# Changing a nanobody against an ACB domain-containing protein

The target is an ACB (acyl-CoA-binding) domain-containing protein from Sar, possibly a single domain of it.

Target sequence: MSSKAELLLLSDEDLQKKFDEAVKTVKEGPPDPSQTNETKLTVYGLYKQATVGDNSEKAPWAVKVVAKAKWDAWMKQKGKSKNEAMAEYIVNVVKGMDV

The site is mostly helical. It includes nonpolar side chains such as Val26, Leu41, Tyr44 and Val66, polar Asn37, positively charged Lys40 and Lys70, and a loop around Pro31.

Starting nanobody: QVQLQESGGGLVQPGGSLRLSCAASGSLSRLIAVGWYRQPPGKQREWVATIDSDGGTYYADSVKGRFAISRDNAKNTVYLQMNDLKPEDTAVYYCNAEGIYDESWGQGTQVTVSS

A model of the two together, with the target as the first chain:
Amino acid sequence: MSSKAELLLLSDEDLQKKFDEAVKTVKEGPPDPSQTNETKLTVYGLYKQATVGDNSEKAPWAVKVVAKAKWDAWMKQKGKSKNEAMAEYIVNVVKGMDV
Amino acid sequence: QVQLQESGGGLVQPGGSLRLSCAASGSLSRLIAVGWYRQPPGKQREWVATIDSDGGTYYADSVKGRFAISRDNAKNTVYLQMNDLKPEDTAVYYCNAEGIYDESWGQGTQVTVSS
């Protein structure tokens, strides 16, 4: 299992490659019935931070429950570099992966 | 991206009931949430109800107590039970799936509440 610190020692190219592989695993792998709404939102927030950067969008109305939850999850990651968010994303979605 | 197909719309008298179905092409367990929206004639689309991946349910004030959202993971289908329908519930109803990377919309199903 790779730590965030170990992943951040990789070149940008190698980190990007591992991030892309982790994204593919989430998109194409079997559903994980142990995932909660919270863990999915964390993965979403890290994905947005990694691919877009800091959330600068206007907060949606609280009545828009899902949009607000997604906005909050992305805002929670504000300040992390894209590389840092990639590393955290990988740690969150890939268990038992060797570096 | 999951594909969504709504069904169950139609013409109903005030006070009547309908059950809308939203069949998904893939597992609902991959989604963050599934919701229902509606677009009344000449108005913007508005949120109606949501069911999240933990089973929590949320409703717009205008439908609380009359509508109930539910899901059947085995059938990859989400339902909207609409009771005590009123003329102002007349709209095209859309199903929405919110995934981690994307969202999907169905084509819509017409609900008309009229005597």
């Amino acid at each position: 299992m790779s730590s965030k610190a170990e992943l951040l020692l990789l070149s940008d190219e190698d980190l990007q490659k591992k991030f892309d592989e982790a994204v593919k695993t989430v998109k194409e792998g079997p559903p994980d019935p142990s995932q909660t709404n919270e863990t999915k939102l964390t993965v979403y927030g890290l994905y947005k931070q990694a691919t877009v950067g800091d959330n600068s969008e206007k907060a949606p109305w609280a009545v828009k429950v899902v949009a607000k939850a997604k906005w909050d999850a992305w805002m929670k990651q504000k300040g992390k570099s894209k590389n840092e968010a990639m590393a955290e994303y990988i740690v969150n979605v890939v268990k038992g992966m060797d570096v | 991206q999951v594909q969504l197909q709504e069904s169950g719309g139609g013409l109903v008298q005030p006070g009547g009931s309908l059950r809308l179905s939203c069949a998904a092409s893939g597992s609902l367990s991959r989604l963050i949430a599934v919701g229902w929206y509606r677009q009344p004639p000449g108005k913007q689309r508005e949120w109606v109800a949501t069911i999240d991946s933990d089973g929590g349910t949320y409703y717009a004030d205008s439908v609380k107590g009359r509508f109930a959202i539910s899901r059947d993971n085995a059938k990859n289908t989400v339902y909207l039970q609409m009771n005590d329908l009123k003329p102002e519930d007349t709209a095209v109803y859309y199903c929405n799936a919110e995934g981690i990377y994307d969202e999907s919309w169905g084509q819509g199903t017409q609900v008309t509440v009229s005597s």

Numbering runs sequentially along each chain, not by an antibody scheme. All structures and binding effects here are model predictions, and experiments could disagree. Each mutant is made from, and compared with, the best design so far, called the reference.

## S29D

Q: Would S29D hurt how the binder sticks to the target?

A: No, it is predicted to help, and Asp29 is kept. This CDR1 position makes the same backbone hydrogen bond to target Lys40 with either residue. The added negative charge may suit the lysine-rich site, but the contacts show no cause.

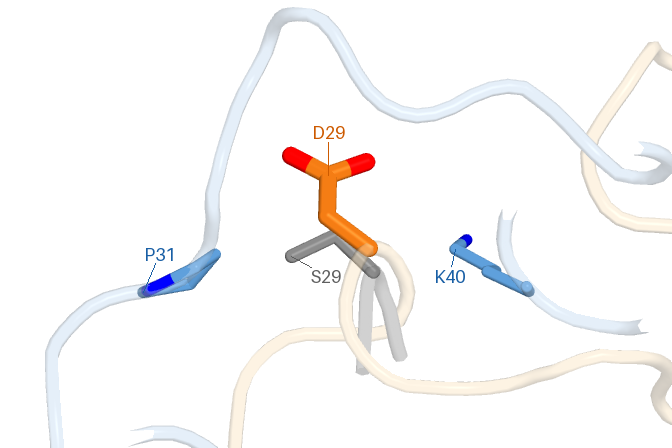
S29D near target Pro31 and Lys40, with the old side chain gray, the new one orange and target residues blue. Each close-up shows one of several predicted models, with close polar atoms joined by dashes; the discussion ignores those that don't recur across predictions.

## Y101F

Q: Does Y101F weaken or strengthen binding?

A: It strengthens predicted binding and joins the reference. In CDR3, Tyr101 lies against target Val26, Lys27 and Tyr47 and hydrogen-bonds to Tyr89. Phenylalanine gives up that bond but keeps the packing and adds Val23, while binder Gly99 loses a backbone bond to target Lys70. This largely nonpolar patch seems to prefer a plain ring.

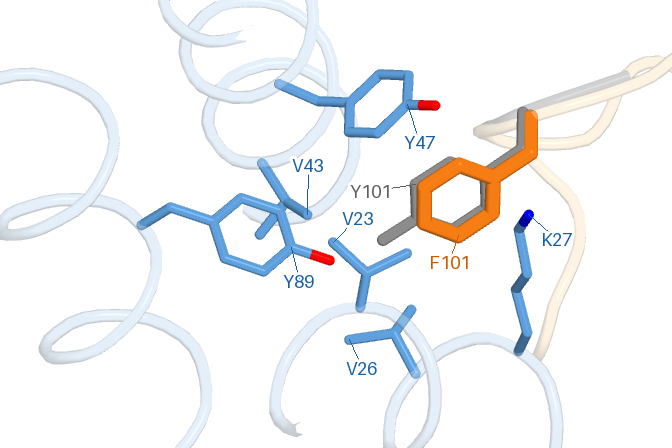
Y101F among target Val23, Val26, Lys27, Tyr47 and Tyr89.

## L31E

Q: How does predicted affinity respond to L31E?

A: It falls sharply. Leu31 in CDR1 bonds to target Lys40 through its backbone, and with glutamate the binder cannot be placed reliably. The leucine side chain may support the loop's shape in a way that a charged one cannot.

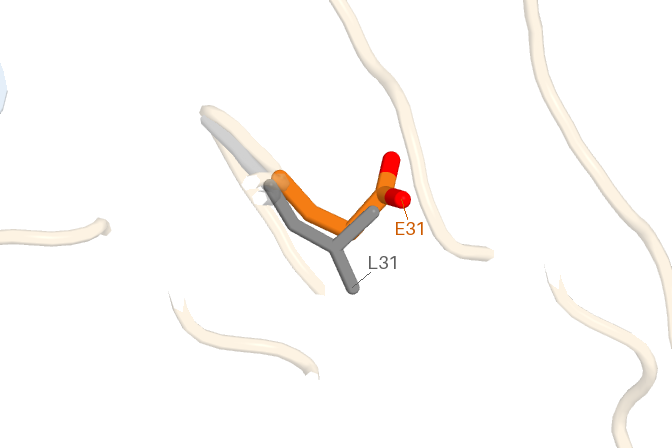
L31E laid onto the earlier pose, with no target residue close enough to draw.

## D29S + I32L + D52T

Q: Would D29S + I32L + D52T hurt binding?

A: Yes, it is predicted to hurt. Ser29 bonds to the backbone of target Val26 instead of to Lys40. Leu32 keeps isoleucine's contacts with target Leu41 and Lys70 and adds Asn37, Lys40 and Val66. In CDR2, Thr52 only grazes target Asn37, where aspartate packed. Binder Arg30 also loses its hold on target Gly29 and Pro31. No single change can be blamed.

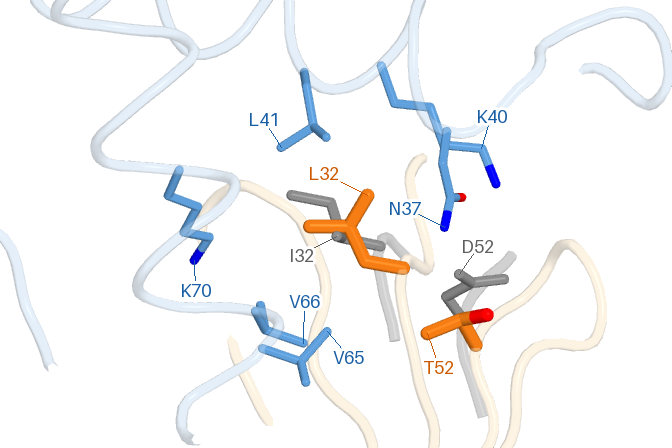
I32L and D52T near target Asn37, Leu41, Val66 and Lys70.

## A33E + E98I + F101E

Q: Does A33E + E98I + F101E strengthen or weaken binding?

A: It greatly weakens predicted binding, leaving no dependable pose. In the reference, Ala33 and Glu98 rest on target Val66, Glu98 forms a salt bridge with target Lys70, and Phe101 covers the Val23 patch. The mutant removes the bridging charge and puts acids at two nonpolar contacts, any of which could be costly.

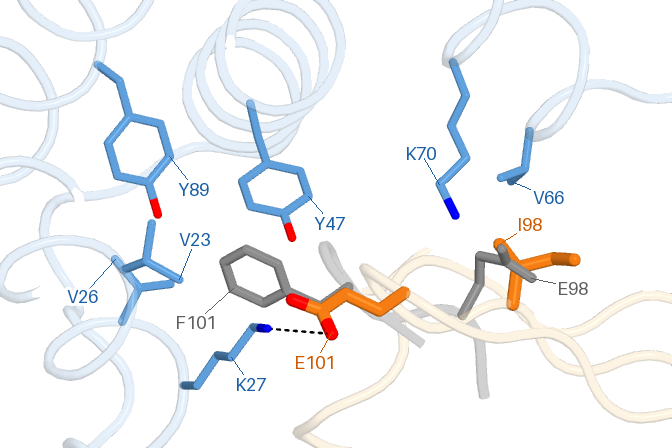
F101E and E98I with target Val23, Val26, Tyr47, Val66 and Lys70.

## I32R

Q: What happens to predicted affinity with I32R?

A: It drops steeply, and the binder's placement becomes uncertain. Ile32 sits against target Leu41 and Lys70. Arginine would bring a long, positive side chain between target Lys40 and Lys70, probably a poor match in both size and charge.

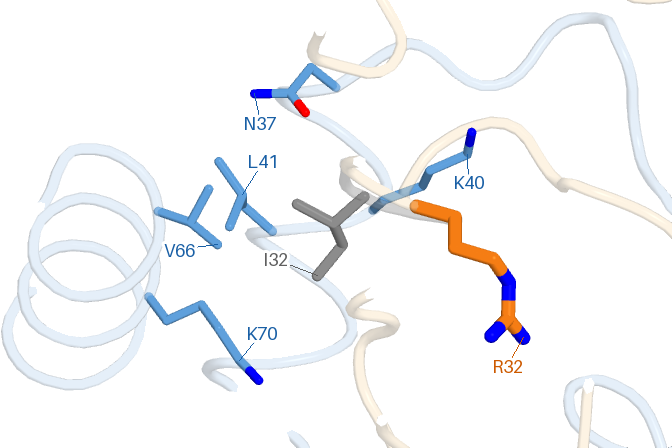
I32R laid onto the earlier pose, beside target Lys40, Leu41 and Lys70.

## I100L

Q: Would I100L harm the binder's grip?

A: Yes, the predicted grip is weaker. Ile100 in CDR3 nestles against target Lys40, Val43 and Tyr44. Leucine misses Val43, and neighboring Phe101 loses target Val23, although Gly99 regains its bond to target Lys70. The two side chains are equally large, so the branching pattern appears to matter.

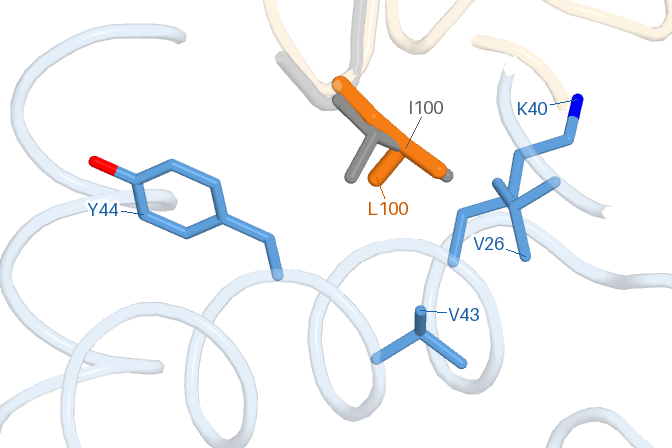
I100L beside target Val26, Lys40, Val43 and Tyr44.

## D29S + L31F + I32L

Q: Does D29S + L31F + I32L weaken or strengthen binding?

A: It weakens binding in the model. Positions 29 and 31 keep their backbone bonds to target Lys40, and Leu32 adds contacts with target Asn37 and Lys40. However, binder Arg30 loses its bonds to target Val26 and Gly29, and Ser27 leaves target Pro31. The front of CDR1 seems to loosen, though which change is responsible is unclear.

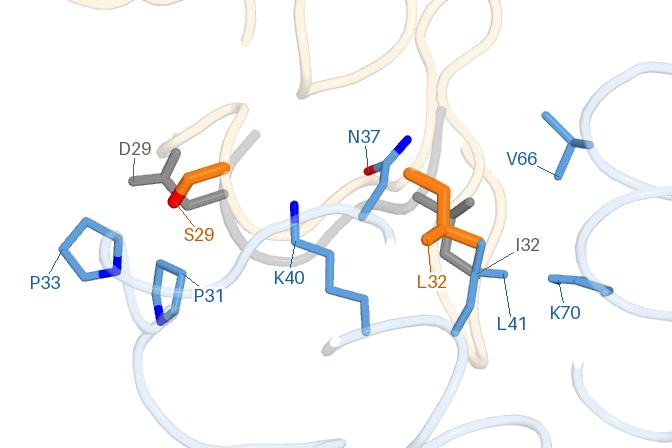
I32L and D29S near target Pro31, Asn37, Lys40, Leu41 and Lys70.

## L31N

Q: How does L31N change predicted affinity?

A: It falls a long way. The binder takes a different pose, in which Asn31 lacks the backbone bond to target Lys40 and just brushes Asn37. Like glutamate, this polar residue may fail to hold CDR1 in shape.

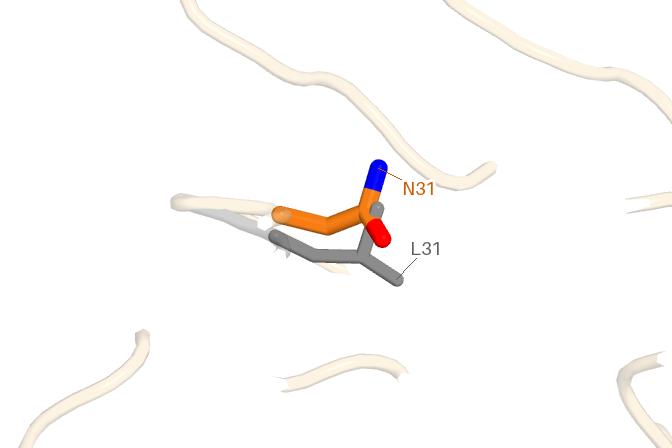
L31N with the old binder laid onto the new pose and no target residue close enough to draw.

## I100D

Q: Would I100D hurt binding?

A: Yes, it is predicted to hurt badly. Aspartate makes only glancing contact with target Val26, Lys40 and Tyr44, and loses isoleucine's contact with Val43. Despite the nearby lysine, this spot appears to need nonpolar bulk more than an opposite charge.

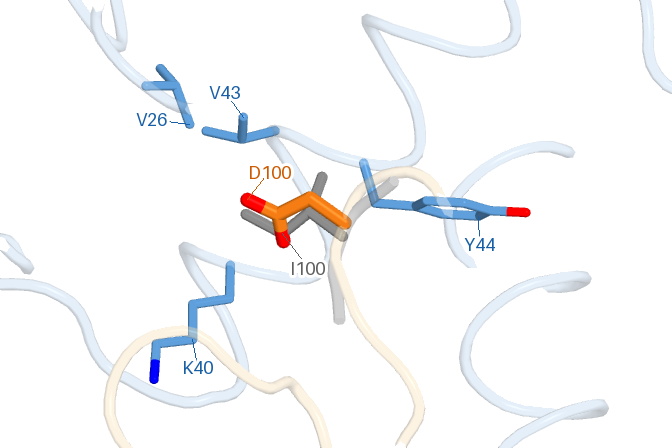
I100D beside target Val26, Lys40 and Tyr44.

## D29Y + R30K + A33G

Q: Does D29Y + R30K + A33G weaken or strengthen binding?

A: It strengthens predicted binding, and all three changes carry forward. Tyr29 keeps the backbone bond to target Lys40 and lays its ring on Pro33. Lys30 preserves arginine's bonds to the backbone of target Val26, Lys27 and Gly29. Gly33 largely gives up target Val66, while binder Ile32 gains Val66, Lys40 and Asn37, and CDR2 sheds some contacts. The new ring contact and a closer fit of CDR1 may both contribute.

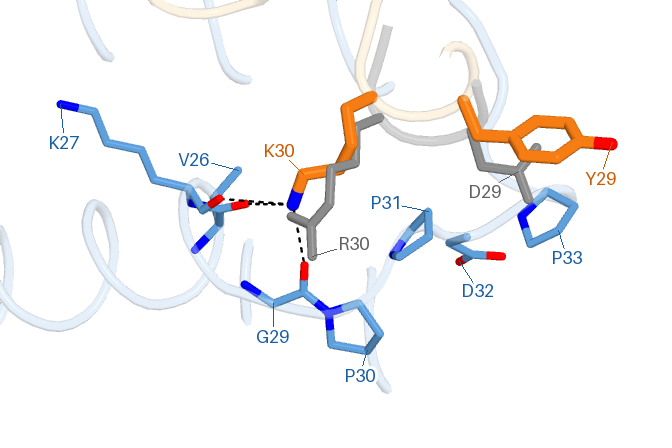
R30K and D29Y along target Val26, Lys27, Gly29, Pro31 and Pro33.

## D52Y

Q: What does D52Y do to predicted affinity?

A: It holds about steady, so Asp52 stays. Aspartate now hardly reaches target Asn37, whereas tyrosine lies against Asn37 and Val66. Binder Trp47 also gains contacts, but Lys30 and Ile32 each lose a hydrogen bond. The gains and losses may cancel.

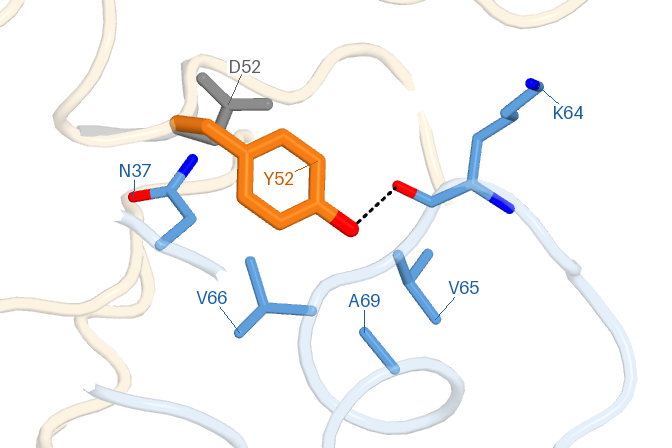
D52Y near target Asn37, Val65 and Val66.

## G99Y

Q: Would G99Y hurt how the binder sticks?

A: Yes, the predicted loss is large. Both residues make a backbone bond to target Lys70, so the contacts do not explain it. Glycine may allow a bend in CDR3 that tyrosine resists.

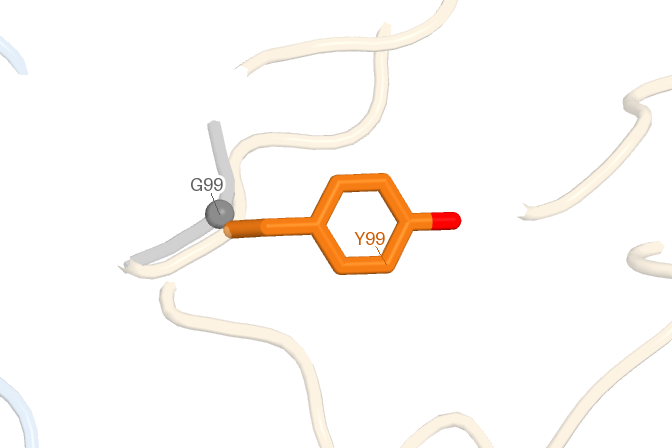
G99Y, with no target residue close enough to draw.

## Y58W + E98L + G99Q

Q: Does Y58W + E98L + G99Q strengthen or weaken binding?

A: It weakens predicted binding severely. Trp58 in CDR2 keeps tyrosine's contact with target Val65, and Gln99 keeps the backbone bond to Lys70. Leu98 still meets target Val66 but cannot form the salt bridge. That loss is a plausible cause, but so is replacing Gly99, which was costly alone with tyrosine.

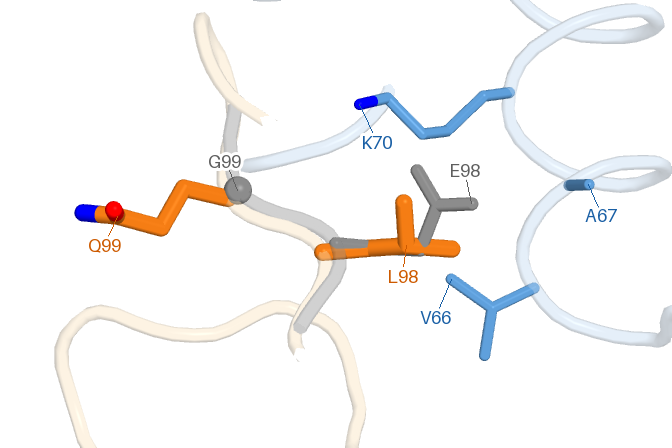
E98L and G99Q near target Val66, Ala67 and Lys70.

## G33W

Q: Where does G33W take predicted affinity?

A: Far down. Glycine only skims target Val66, while tryptophan presses against Leu41, Val66, Ala69 and Lys70. Meanwhile binder Ile32 loses target Asn37, Val66 and Lys70. The large ring seems to crowd out a neighbor that fits better.

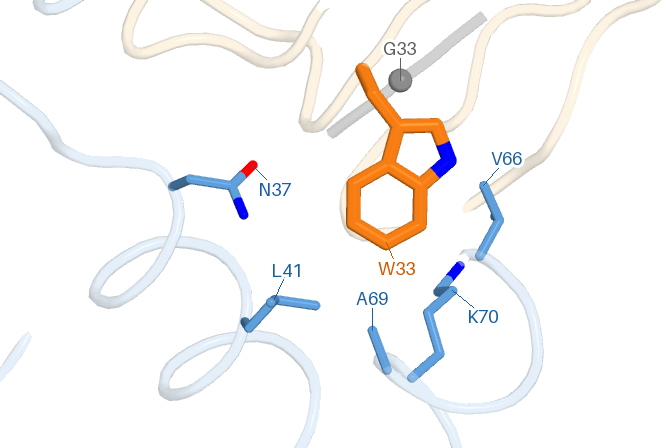
G33W against target Leu41, Val66, Ala69 and Lys70.

## S53G

Q: Would S53G hurt binding?

A: No, it is expected to help, and Gly53 enters the reference. Ser53 in CDR2 hydrogen-bonds to target Asn37 and Lys40, which glycine scarcely touches. Losing contacts does not explain a gain, though glycine may relieve strain in the loop.

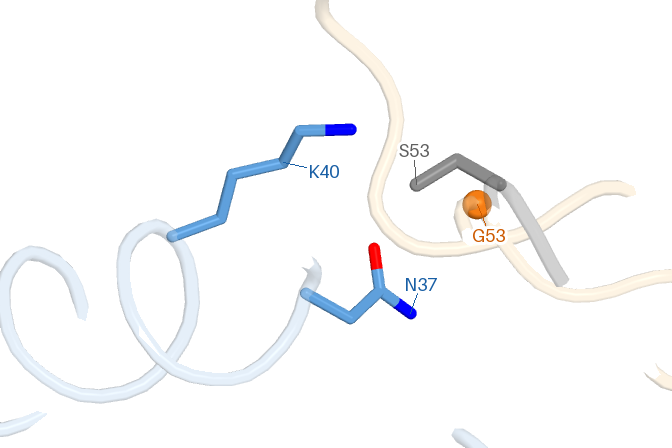
S53G beside target Asn37 and Lys40.

## L31I

Q: Does L31I weaken or strengthen binding?

A: It weakens predicted binding markedly, although the backbone bond to target Lys40 remains and the contacts offer no explanation. Isoleucine is as nonpolar as leucine, so CDR1 probably depends on leucine's shape as well as its chemistry.

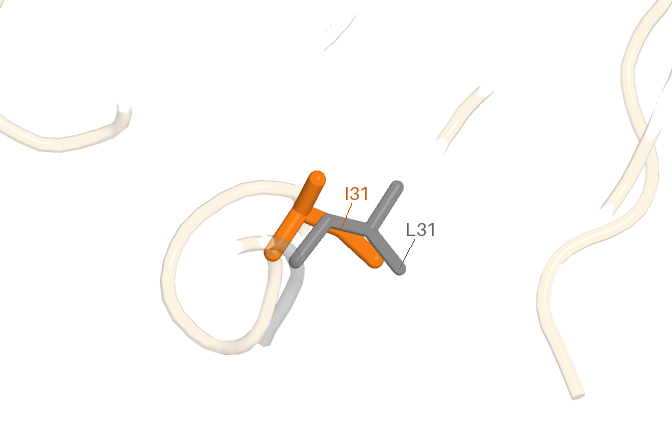
L31I, with no target residue close enough to draw.

## The final design

The best design is the S53G mutant, which differs from the start by S29Y + R30K + A33G + S53G + Y101F. It is predicted to bind far better than the starting nanobody, and its interface is modelled with confidence.

Final sequence: QVQLQESGGGLVQPGGSLRLSCAASGSLYKLIGVGWYRQPPGKQREWVATIDGDGGTYYADSVKGRFAISRDNAKNTVYLQMNDLKPEDTAVYYCNAEGIFDESWGQGTQVTVSS

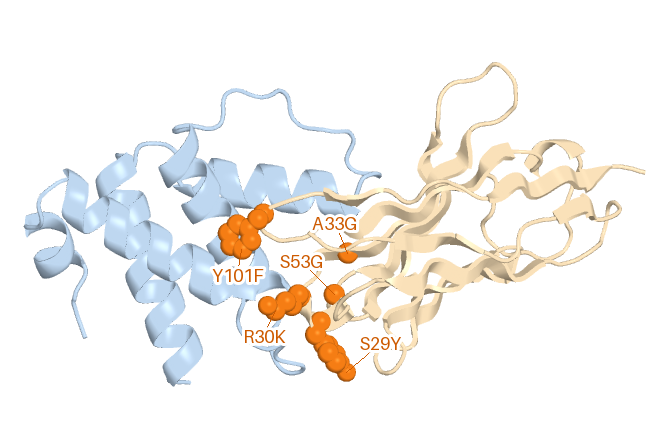
The final complex, with the target pale blue, the binder pale orange and side chains that differ from the start as orange spheres.

## What this target wants from a binder

In CDR3, the predictions favor closely fitted nonpolar side chains: Ile100 against target Val43 and Tyr44, and Phe101 against Val23, Val26 and Tyr47. They also favor Gly99. Glu98 supplies a salt bridge to target Lys70, though its value is never tested alone.

In CDR1, they favor Leu31, apparently for loop shape, and nonpolar Ile32 against target Leu41 and Val66. Tyr29 on target Pro33, positive Lys30 facing the target backbone and small Gly33 are favored as a group. In CDR2, Gly53 is preferred to serine, position 52 tolerates tyrosine, and Asp54 and Tyr58 meet target Asn37 and Val65.

The predictions argue against charge at binder positions 31, 32 and 100, bulk at 33 and 99, and even swaps between leucine and isoleucine at 31 and 100. Extra contacts alone are a poor guide to predicted binding at this site.